One acidic residue gives this binding site much of its character: an aspartate in a helix of the target, carrying a negative charge that a binder has to satisfy or work around. The target is a RidA family protein from Actinomycetes, and the binder is a nanobody. Here are both chains, numbered sequentially from the first residue shown.

Target: MSVTLTNPAGMPTPIPLGLYKHVAVATGTRTVTLAGQVGWNSEGVLVSDTLGGQLVQSFRNVRTGLESVGATFDDLVRVTIYAARWSPDMTEEFDTAIADVRREMGWSPAPLALIGVDILYIPEIRVEVEATAVLP

Starting nanobody: QVQLVESGGALVQPGGSLRLSCAASGFTFYYGAVRWYRQAPGKEREWVAGMIPAYNYTSYEDSVKGRFTISRDDARNTVYLQMNSLKPEDTAVYYCNVFVEDIYWGQGTQVTVSS

Predicted structure:
Amino acid sequence: MSVTLTNPAGMPTPIPLGLYKHVAVATGTRTVTLAGQVGWNSEGVLVSDTLGGQLVQSFRNVRTGLESVGATFDDLVRVTIYAARWSPDMTEEFDTAIADVRREMGWSPAPLALIGVDILYIPEIRVEVEATAVLP
Amino acid sequence: QVQLVESGGALVQPGGSLRLSCAASGFTFYYGAVRWYRQAPGKEREWVAGMIPAYNYTSYEDSVKGRFTISRDDARNTVYLQMNSLKPEDTAVYYCNVFVEDIYWGQGTQVTVSS
């Protein structure tokens, strides 16, 4: 296994439980990075006007990018999610989308940041996902 | 078996108070993200209040700030919504929701505010 995920003693419990781990340690010679992924499908169509629908599609795009080089979600060492016009009333929609990703694609709880921003490339884009993996 | 059970909904007069309860079994609220929603007839479900117990963090929709308080009892694995200064527009079915490894919903409890 090239990636080990841990929650060290003395760090806060990750919330919500099961979403992410605090620390990833990877052993490998190849770093895989992806361009930020948004809710466009392979035909360039924005699949939903909702944050949740776009988030699920963004992760499908991450999965496709990882698979193209022989990686899976288990090789992730970092995920960053930018959410346009984020507010606390969106947390249920976010959690639901992550649960949907888990059911559809599997989920490795790599270290995660969720960051609210004013706007992404165009106003209709509600989320953008950056991911980094390591392969032997 | 994972369950959420809401209780405490009732008919009250404007200006009155109620406390709703959401009791969990099969998991603990402490490590989750907990939320109250409500749905009035013919309207979409809307978020009312949220809590992240492990961070001691609470948040409220603007129209209920200062009137509603979310709290918890970890020993009973229960979350509460204290609703004060109730108005007719607070009439709705109130739902408890939690994400802890997965998302769970209760069945709802009816609150009716009328003179």
């Amino acid at each position: 296994m090239s990636v080990t995920l841990t929650n060290p003693a003395g760090m806060p419990t990750p919330i919500p439980l099961g979403l992410y781990k605090h620390v990833a340690v990877a052993t490998g010679t190849r770093t895989v990075t992806l361009a930020g992924q948004v809710g466009w499908n392979s035909e360039g169509v924005l699949v939903s006007d909702t944050l949740g629908g776009q988030l699920v599609q963004s992760f499908r795009n991450v999965r496709t990018g990882l698979e193209s080089v022989g990686a899976t979600f288990d090789d992730l060492v970092r995920v960053t999610i930018y959410a346009a016009r984020w507010s606390p009333d969106m947390t249920e929609e976010f959690d639901t989308a992550i649960a949907d990703v888990r059911r559809e694609m599997g989920w490795s709880p790599a270290p995660l940041a969720l960051i609210g921003v004013d706007i992404l490339y165009i106003p209709e884009i509600r989320v953008e996902v950056e991911a980094t993996a390591v392969l032997p | 078996q994972v369950q959420l059970v809401e209780s405490g909904g009732a008919l009250v007069q404007p200006g009155g108070s109620l406390r709703l309860s959401c009791a969990a079994s099969g998991f603990t609220f402490y490590y989750g993200a907990v939320r109250w929603y409500r749905q009035a007839p013919g309207k979409e479900r809307e978020w009312v209040a949220g809590m992240i117990p492990a961070y001691n963090y609470t948040s409220y929709e603007d129209s209920v700030k200062g009137r509603f308080t979310i709290s918890r009892d970890d020993a009973r694995n229960t979350v509460y919504l204290q609703m004060n200064s109730l108005k007719p527009e607070d009439t709705a079915v109130y739902y408890c929701n939690v994400f802890v490894e997965d998302i769970y919903w209760g069945q709802g409890t009816q609150v009716t505010v009328s003179s």

That aspartate is the target's D95. Nearby helical residues include the acidic D89 and E92 and the basic R102 and R103, while a loop running from T13 to G18 adds a mostly greasy edge. In the starting design, the binder's R35 in CDR1 forms a salt bridge with D95, Y31 packs on the loop, and CDR3 reaches both regions. Every structure here is modelled, and every verdict on binding is computed from the predicted interface, not measured. Each variant changes the working design, meaning the best one so far.

How does Y31L, A33N, F99K and E101D look for binding? Promising: predicted binding improves, and all four swaps enter the working design. In CDR1, L31 still packs on the target's T13, I15 and L17 but loses a backbone hydrogen bond with L17, while N33 sits lightly near T91 and D95. In CDR3, K99 keeps the packing of F99 on P16 and D95, and D101 gives up backbone hydrogen bonds to L17 and R102. R35 gains hydrogen bonds to T91. A positive lysine beside D95 is a plausible help, but the four swaps can't be separated.

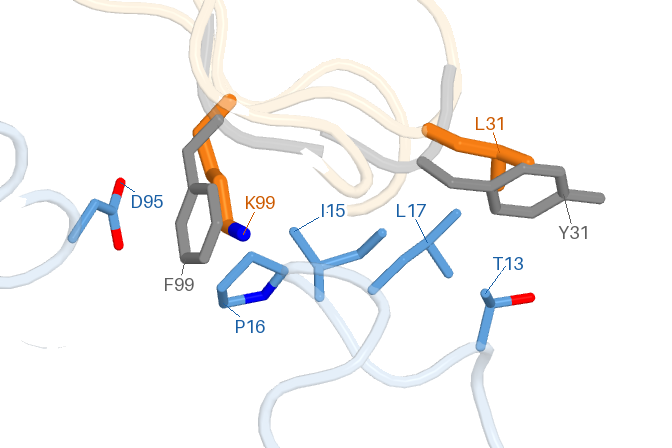
Binder swaps Y31L and F99K near target residues T13, I15, P16, L17 and D95, with the old side chains in gray, the new ones in orange and the target in blue. These views use one predicted model apiece and draw its polar contacts as dashes; the description keeps to bonds found in a majority of the models.

How would L31I, Y55F and V100W change the binder's engagement with the target? They weaken it greatly, by prediction, so the working design stays put. Before, L31 packs on T13, I15 and L17, Y55 in CDR2 packs on I15 and hydrogen-bonds to its backbone, and V100 in CDR3 lightly meets L17. Afterwards the model can't place the binder reliably, so there are no new contacts to read. Tryptophan is much bulkier than valine, and W100 may simply not fit.

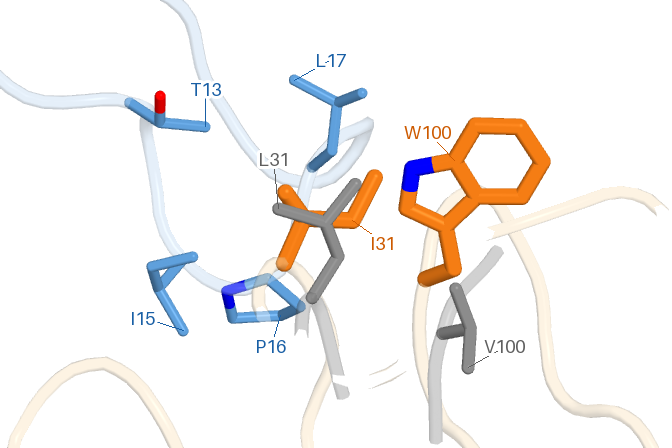
Binder swaps L31I and V100W near target residues T13, I15, P16 and L17.

Do L31Y, V100T and I103L favour binding or disfavour it? They disfavour it, with a large predicted loss, and none is kept. L31 and V100 meet the loop as before, and I103, also in CDR3, packs on the target's D95 and T96. Once again the variant has no trustworthy pose. Y31 was already present in the starting design, so it isn't unworkable in itself, and the contacts don't say which swap does the harm.

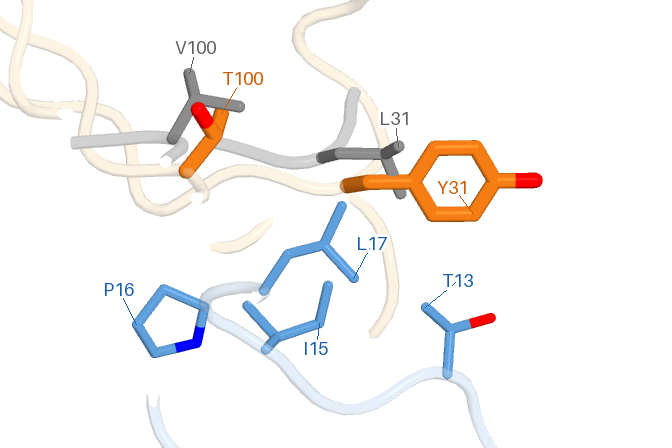
Binder swaps L31Y and V100T near target residues T13, I15, P16 and L17.

How does R35F with V100S look for binding? Promising: binding is predicted to improve, and both swaps are carried forward. F35 keeps the packing on T91 and E92 but gives up R35's salt bridge with D95 and its hydrogen bonds to T91. S100 lies lightly against P16, L17 and R102. The whole pose shifts: L31 regains a backbone hydrogen bond with L17, N33 now hydrogen-bonds to D95, and the framework's Y37 does so to E92, though L31 loses T13 and W47 loses P88 and D89. The new polar contacts may compensate for the lost salt bridge.

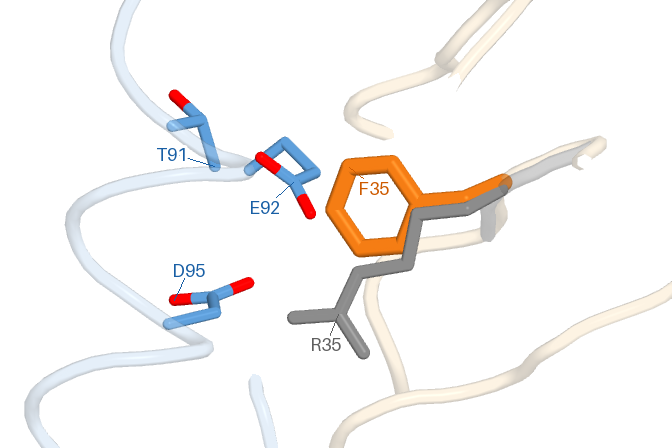
Binder swap R35F near target residues T91, E92 and D95, with the old binder laid onto the new pose.

How would F35W, A54P and Y57V change the binder's engagement with the target? They weaken it greatly in the prediction, and the working design is unchanged. F35 packs on T91 and E92. In CDR2, A54 packs on I15, while Y57 packs on P88 and hydrogen-bonds to D89. The variant yields no dependable pose. Valine's side chain can't form a hydrogen bond, so losing the link to D89 is one likely cost among three changes.

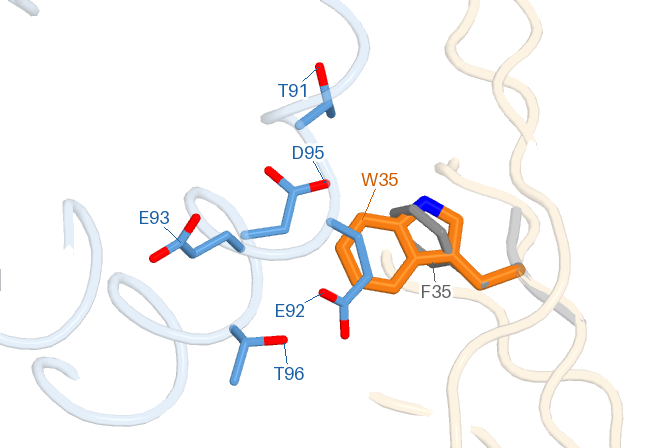
Binder swap F35W near target residues T91, E92, E93, D95 and T96, with the variant laid onto the earlier design's pose.

Do Y30H and T58L favour binding or disfavour it? They disfavour it, with a large predicted drop, so neither is adopted. Y30, in CDR1, only grazes the target's I15, and T58, in CDR2, has no lasting contact with the target. The model loses its grip on the binding pose all the same. With so little contact to lose, the interface doesn't explain the result.

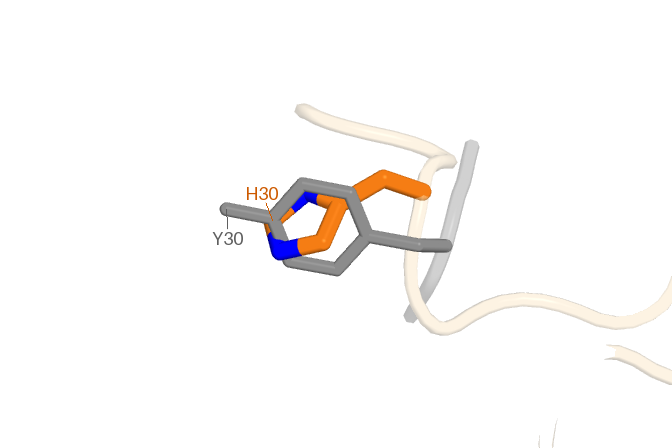
Binder swap Y30H, with the variant laid onto the earlier design's pose and no target residue close enough to be drawn.

How does the combination of L31I, F35I, Y57R and S59E look for binding? Poor; predicted binding deteriorates sharply, and the working design stands. L31 holds L17 through packing and a backbone hydrogen bond, F35 covers T91 and E92, Y57 engages P88 and D89, and S59 in CDR2 packs on D89. None of the replacements has a placement worth trusting. E59 would bring a negative charge towards the negative D89, so repulsion may contribute.

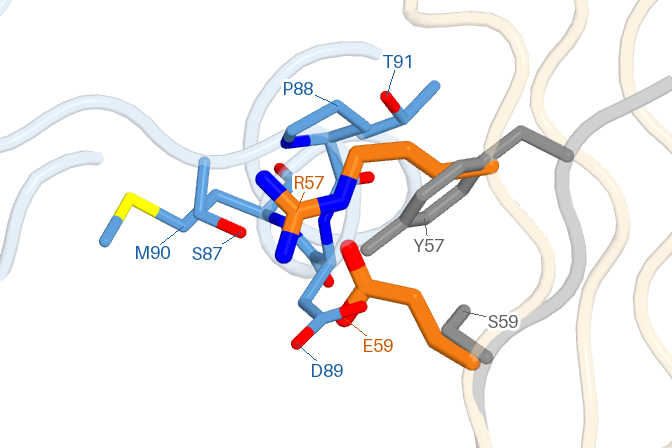
Binder swaps Y57R and S59E near target residues S87, P88, D89, M90 and T91, with the variant laid onto the earlier design's pose.

How would Y30V, L31W and F35H change the binder's engagement with the target? They weaken it greatly, according to the prediction, and are dropped. This time the contacts can be read, and they look respectable. V30 still grazes I15. W31 keeps the backbone hydrogen bond with L17 and packs on T13 and I15 as well as L17. H35 loses T91 but packs on E92 and hydrogen-bonds to D95. Nothing in that list accounts for so large a loss.

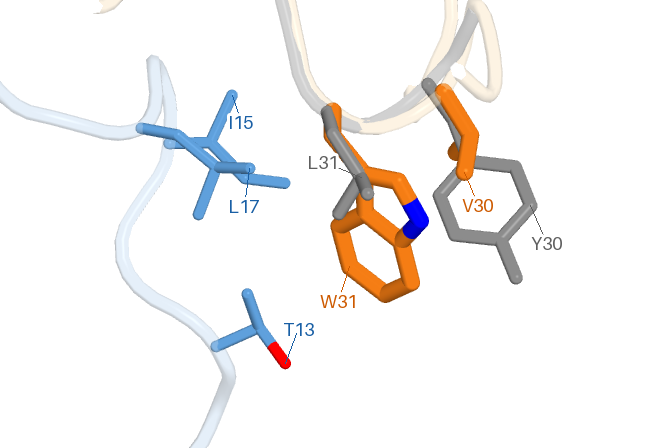
Binder swaps L31W and Y30V near target residues T13, I15 and L17.

Does Y30W favour binding or disfavour it? It favours it: predicted binding improves, and W30 joins the working design. As the only swap here, it owns the gain. Yet its contact is much the same, a light touch on the target's I15 before and after. Tryptophan offers a larger aromatic surface than tyrosine, but the listed contacts don't show how that helps.

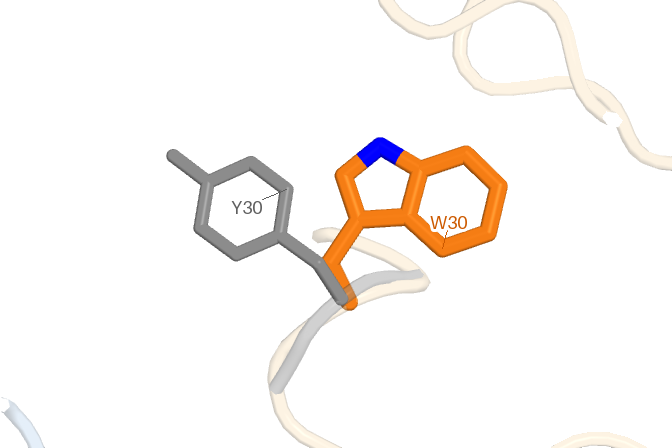
Binder swap Y30W, with no target residue close enough to be drawn.

How does F35R with K99F look for binding? Poor; binding is predicted to deteriorate sharply, and both are left out. R35 packs on E92 and D95 and restores a salt bridge with D95. F99 packs on P16, D95, I98, A99 and R102, but replaces a lysine that packed on D95 and T96 and paired with E92. L31 also gains packing on I15, while S59 loses D89. Giving up K99's charge beside two acids may hurt, though R35 brings a charge of its own.

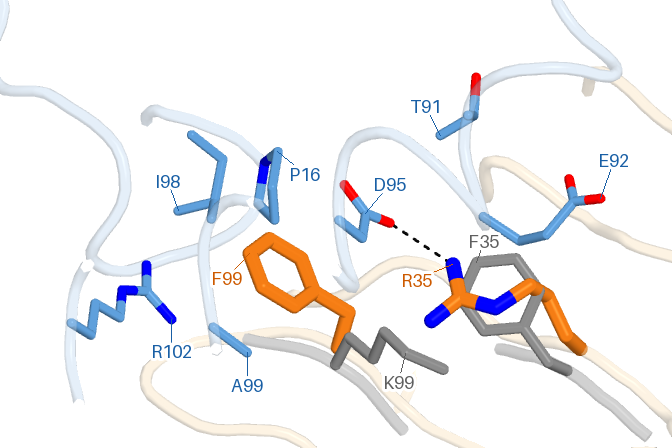
Binder swaps K99F and F35R near target residues P16, T91, E92, D95, I98, A99 and R102.

How would L31I, F35Y, S59R and D101A change the binder's engagement with the target? They weaken it greatly, as modelled, and the working design remains. I31 keeps both the packing and the backbone hydrogen bond at L17. Y35 still packs on E92 and adds hydrogen bonds to E92's backbone and to D95. R59 gains a salt bridge with D89, and A101 keeps its backbone link to L17 while adding one to R102. On paper these contacts are richer, so they don't explain the loss.

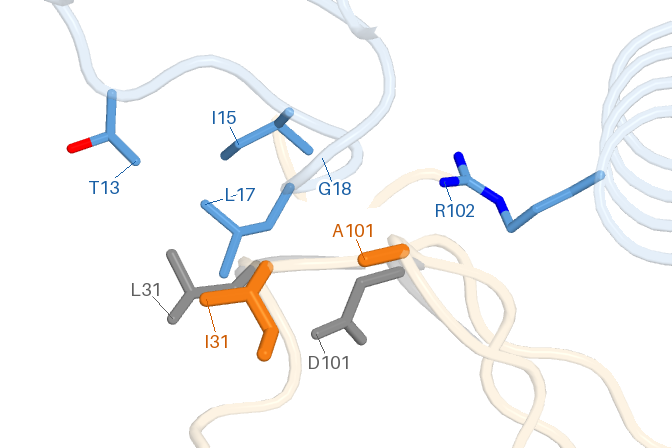
Binder swaps L31I and D101A near target residues T13, I15, L17, G18 and R102.

Do T28D, D101E and I103D favour binding or disfavour it? They favour it, by prediction, and all three are carried forward. D28, in CDR1, has no steady target contact, just like T28. E101 keeps the backbone hydrogen bond with L17, adds another to R102, and packs on L17 and G18. D103 still packs on A99 and gains a salt bridge with the target's R103. S100 also hydrogen-bonds to L17's backbone, while S59 loses D89. The new pairing of opposite charges at D103 is a reasonable contributor, though not an isolated one.

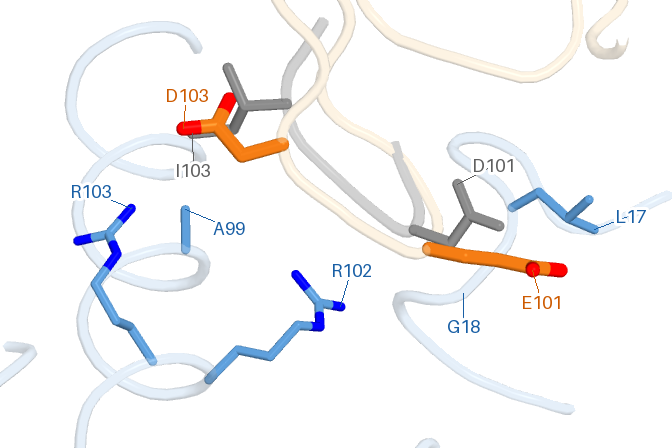
Binder swaps D101E and I103D near target residues L17, G18, A99, R102 and R103.

How does G32A, N33S and S100T look for binding? Poor; predicted binding deteriorates, plainly though not drastically, and nothing is kept. In CDR1, A32 loses G32's light touch on I15 and P16, and S33 keeps N33's hydrogen bond to D95 but not its packing on P16. T100 packs on L17 but drops S100's hydrogen bond to L17's backbone. E101 loses its backbone links to L17 and R102, and A54 leaves I15, while F35 gains T91 and S59 gains D89. Serine is smaller than asparagine, which fits the lost packing at P16.

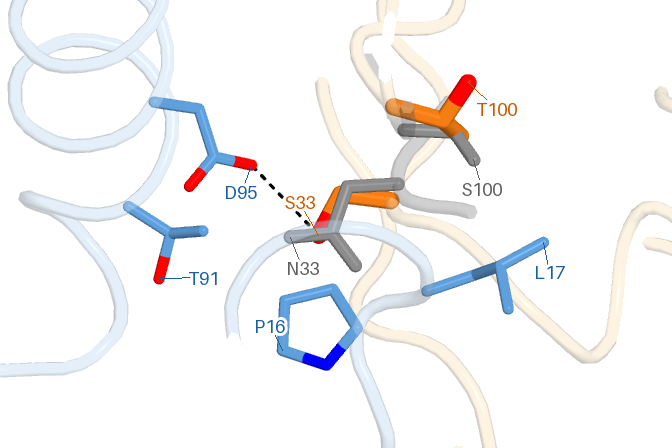
Binder swaps S100T and N33S near target residues P16, L17, T91 and D95.

How would L31Y and Y57I change the binder's engagement with the target? They weaken it, the model predicts, and the working design holds. Y31 keeps its grip on L17, backbone hydrogen bond included, and adds packing on T13. I57 still packs on P88 but loses the contacts with D89. F35 gains T91 and S59 gains D89, without rescuing the variant. Isoleucine's side chain can't replace tyrosine's hydrogen bond to D89, a likely part of the cost.

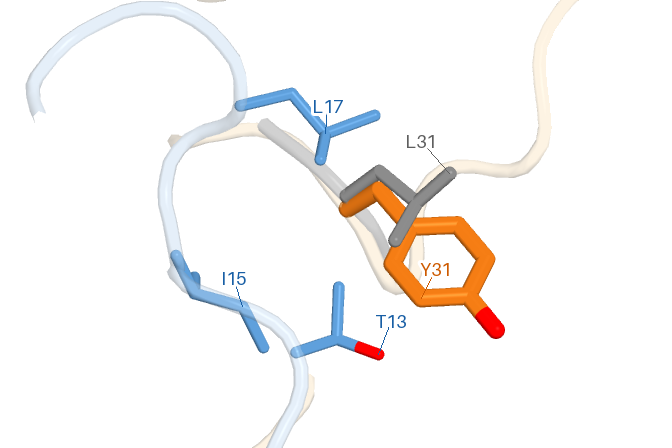
Binder swap L31Y near target residues T13, I15 and L17.

Do F35R, Y55Q, K99H and D103L favour binding or disfavour it? They disfavour it, with a large predicted loss, and all are set aside. In the working design, F35 packs on E92, Y55 on P88, K99 on D95 and T96, and D103 on A99, with a salt bridge to the target's R103. The variant has no pose firm enough to compare. Leucine carries no charge to pair with R103, which may account for some of the damage.

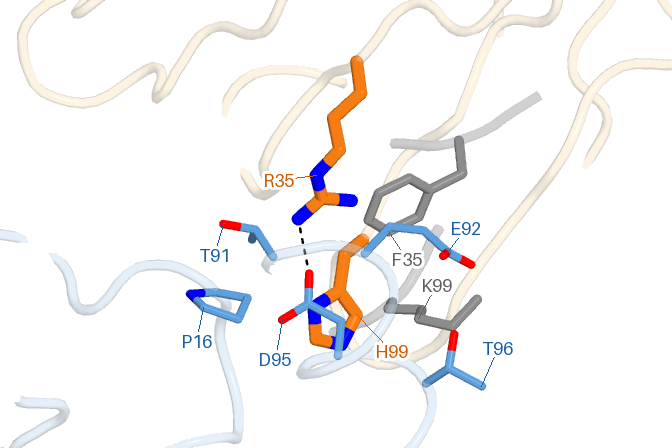
Binder swaps K99H and F35R near target residues P16, T91, E92, D95 and T96.

How does L31P with I52F and Y57T look for binding? Poor; binding is predicted to deteriorate sharply, and the working design carries on. L31 holds L17 through its backbone as well as its side chain, I52 in CDR2 packs on T91, and Y57 engages P88 and D89. The model can't settle the altered binder on the target. Proline's ring restricts the backbone, a plausible problem at a position that bonds through it.

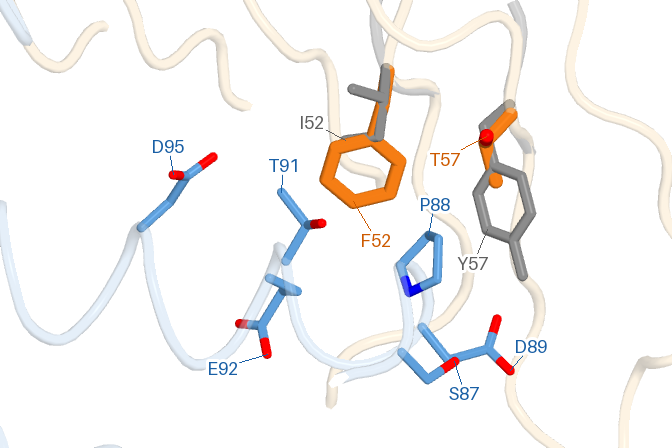
Binder swaps Y57T and I52F near target residues S87, P88, D89, T91, E92 and D95, with the variant laid onto the earlier design's pose.

How would F29L and Y55W change the binder's engagement with the target? They strengthen it, by prediction, and both enter the working design. Position 29, in CDR1, has no steady target contact before or after. W55 gives up Y55's packing on P88 and finds no lasting partner. Elsewhere, S59 packs on D89 again, while S100 loses its hydrogen bond to L17's backbone. These contacts don't explain the gain, and the two swaps can't be told apart.

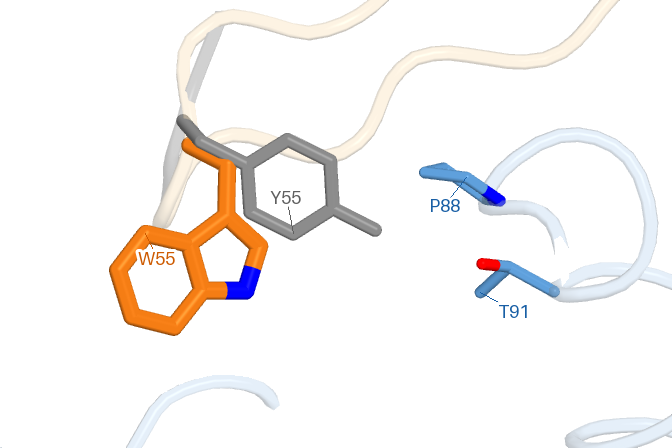
Binder swap Y55W near target residues P88 and T91.

Do N33R, A54I and D103R favour binding or disfavour it? They disfavour it, with a large predicted loss, and none is adopted. N33 packs on P16 and hydrogen-bonds to D95, A54 packs on I15, and D103 packs on A99. The variant's own pose is too uncertain to interpret. An arginine at binder position 103 would sit in a region where the target already has R102 and R103, so repulsion between like charges is one possible cause.

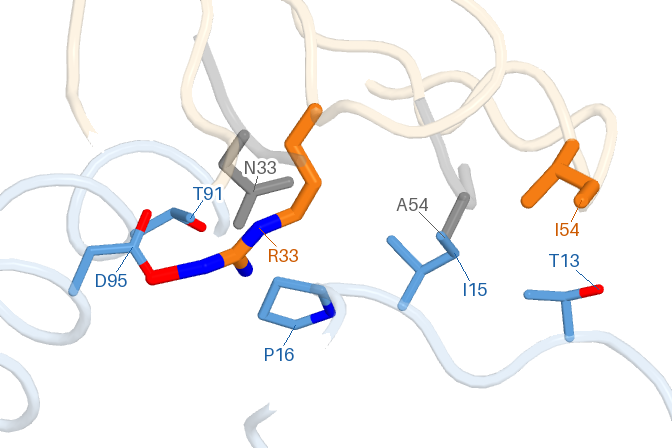
Binder swaps N33R and A54I near target residues T13, I15, P16, T91 and D95.

The working design after F29L and Y55W is therefore the best overall, predicted to bind far better than the starting nanobody.

Final nanobody: QVQLVESGGALVQPGGSLRLSCAASGFDLWLGNVFWYRQAPGKEREWVAGMIPAWNYTSYEDSVKGRFTISRDDARNTVYLQMNSLKPEDTAVYYCNVKSEDDYWGQGTQVTVSS

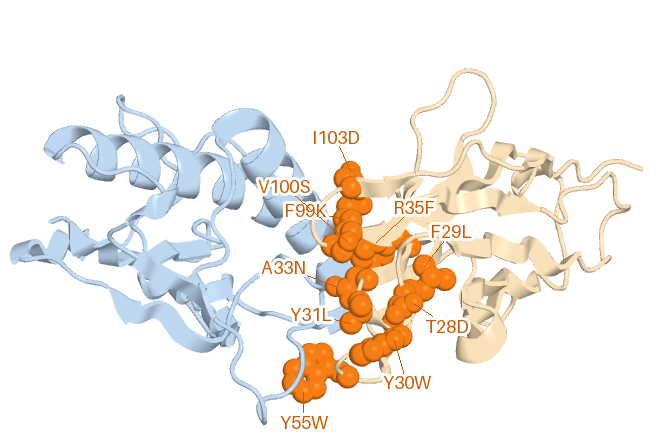
The whole final complex, with the target in pale blue, the binder in pale orange, and the side chains that differ from the start as orange spheres.

So what does this target want from a binder? At the loop, the predictions favor a greasy L31 that also holds L17 through its backbone, with W30 beside it and a small A54 against I15. Isoleucine, tyrosine, tryptophan and proline at 31 all appear in losing variants, though always alongside other swaps. W30 is the one choice tested alone.

Along the acidic helical surface, they favor N33 bonding to D95, a flat aromatic F35 over E92 and D95, and K99 for its positive charge. Y57 looks valuable because it both packs on P88 and hydrogen-bonds to D89; every replacement tried there sits in a losing variant. S59 is best left small and uncharged, as far as the combined swaps can show.

Near R102 and R103, the predictions favor acidic E101 and D103, with a small S100 between the loop and the helix. What to avoid is bulk at 100, a positive charge at 103, and any trade that gives up Y57's dual role. Above all, a longer list of contacts is no guarantee: some variants gain salt bridges and hydrogen bonds and are still predicted to bind far worse.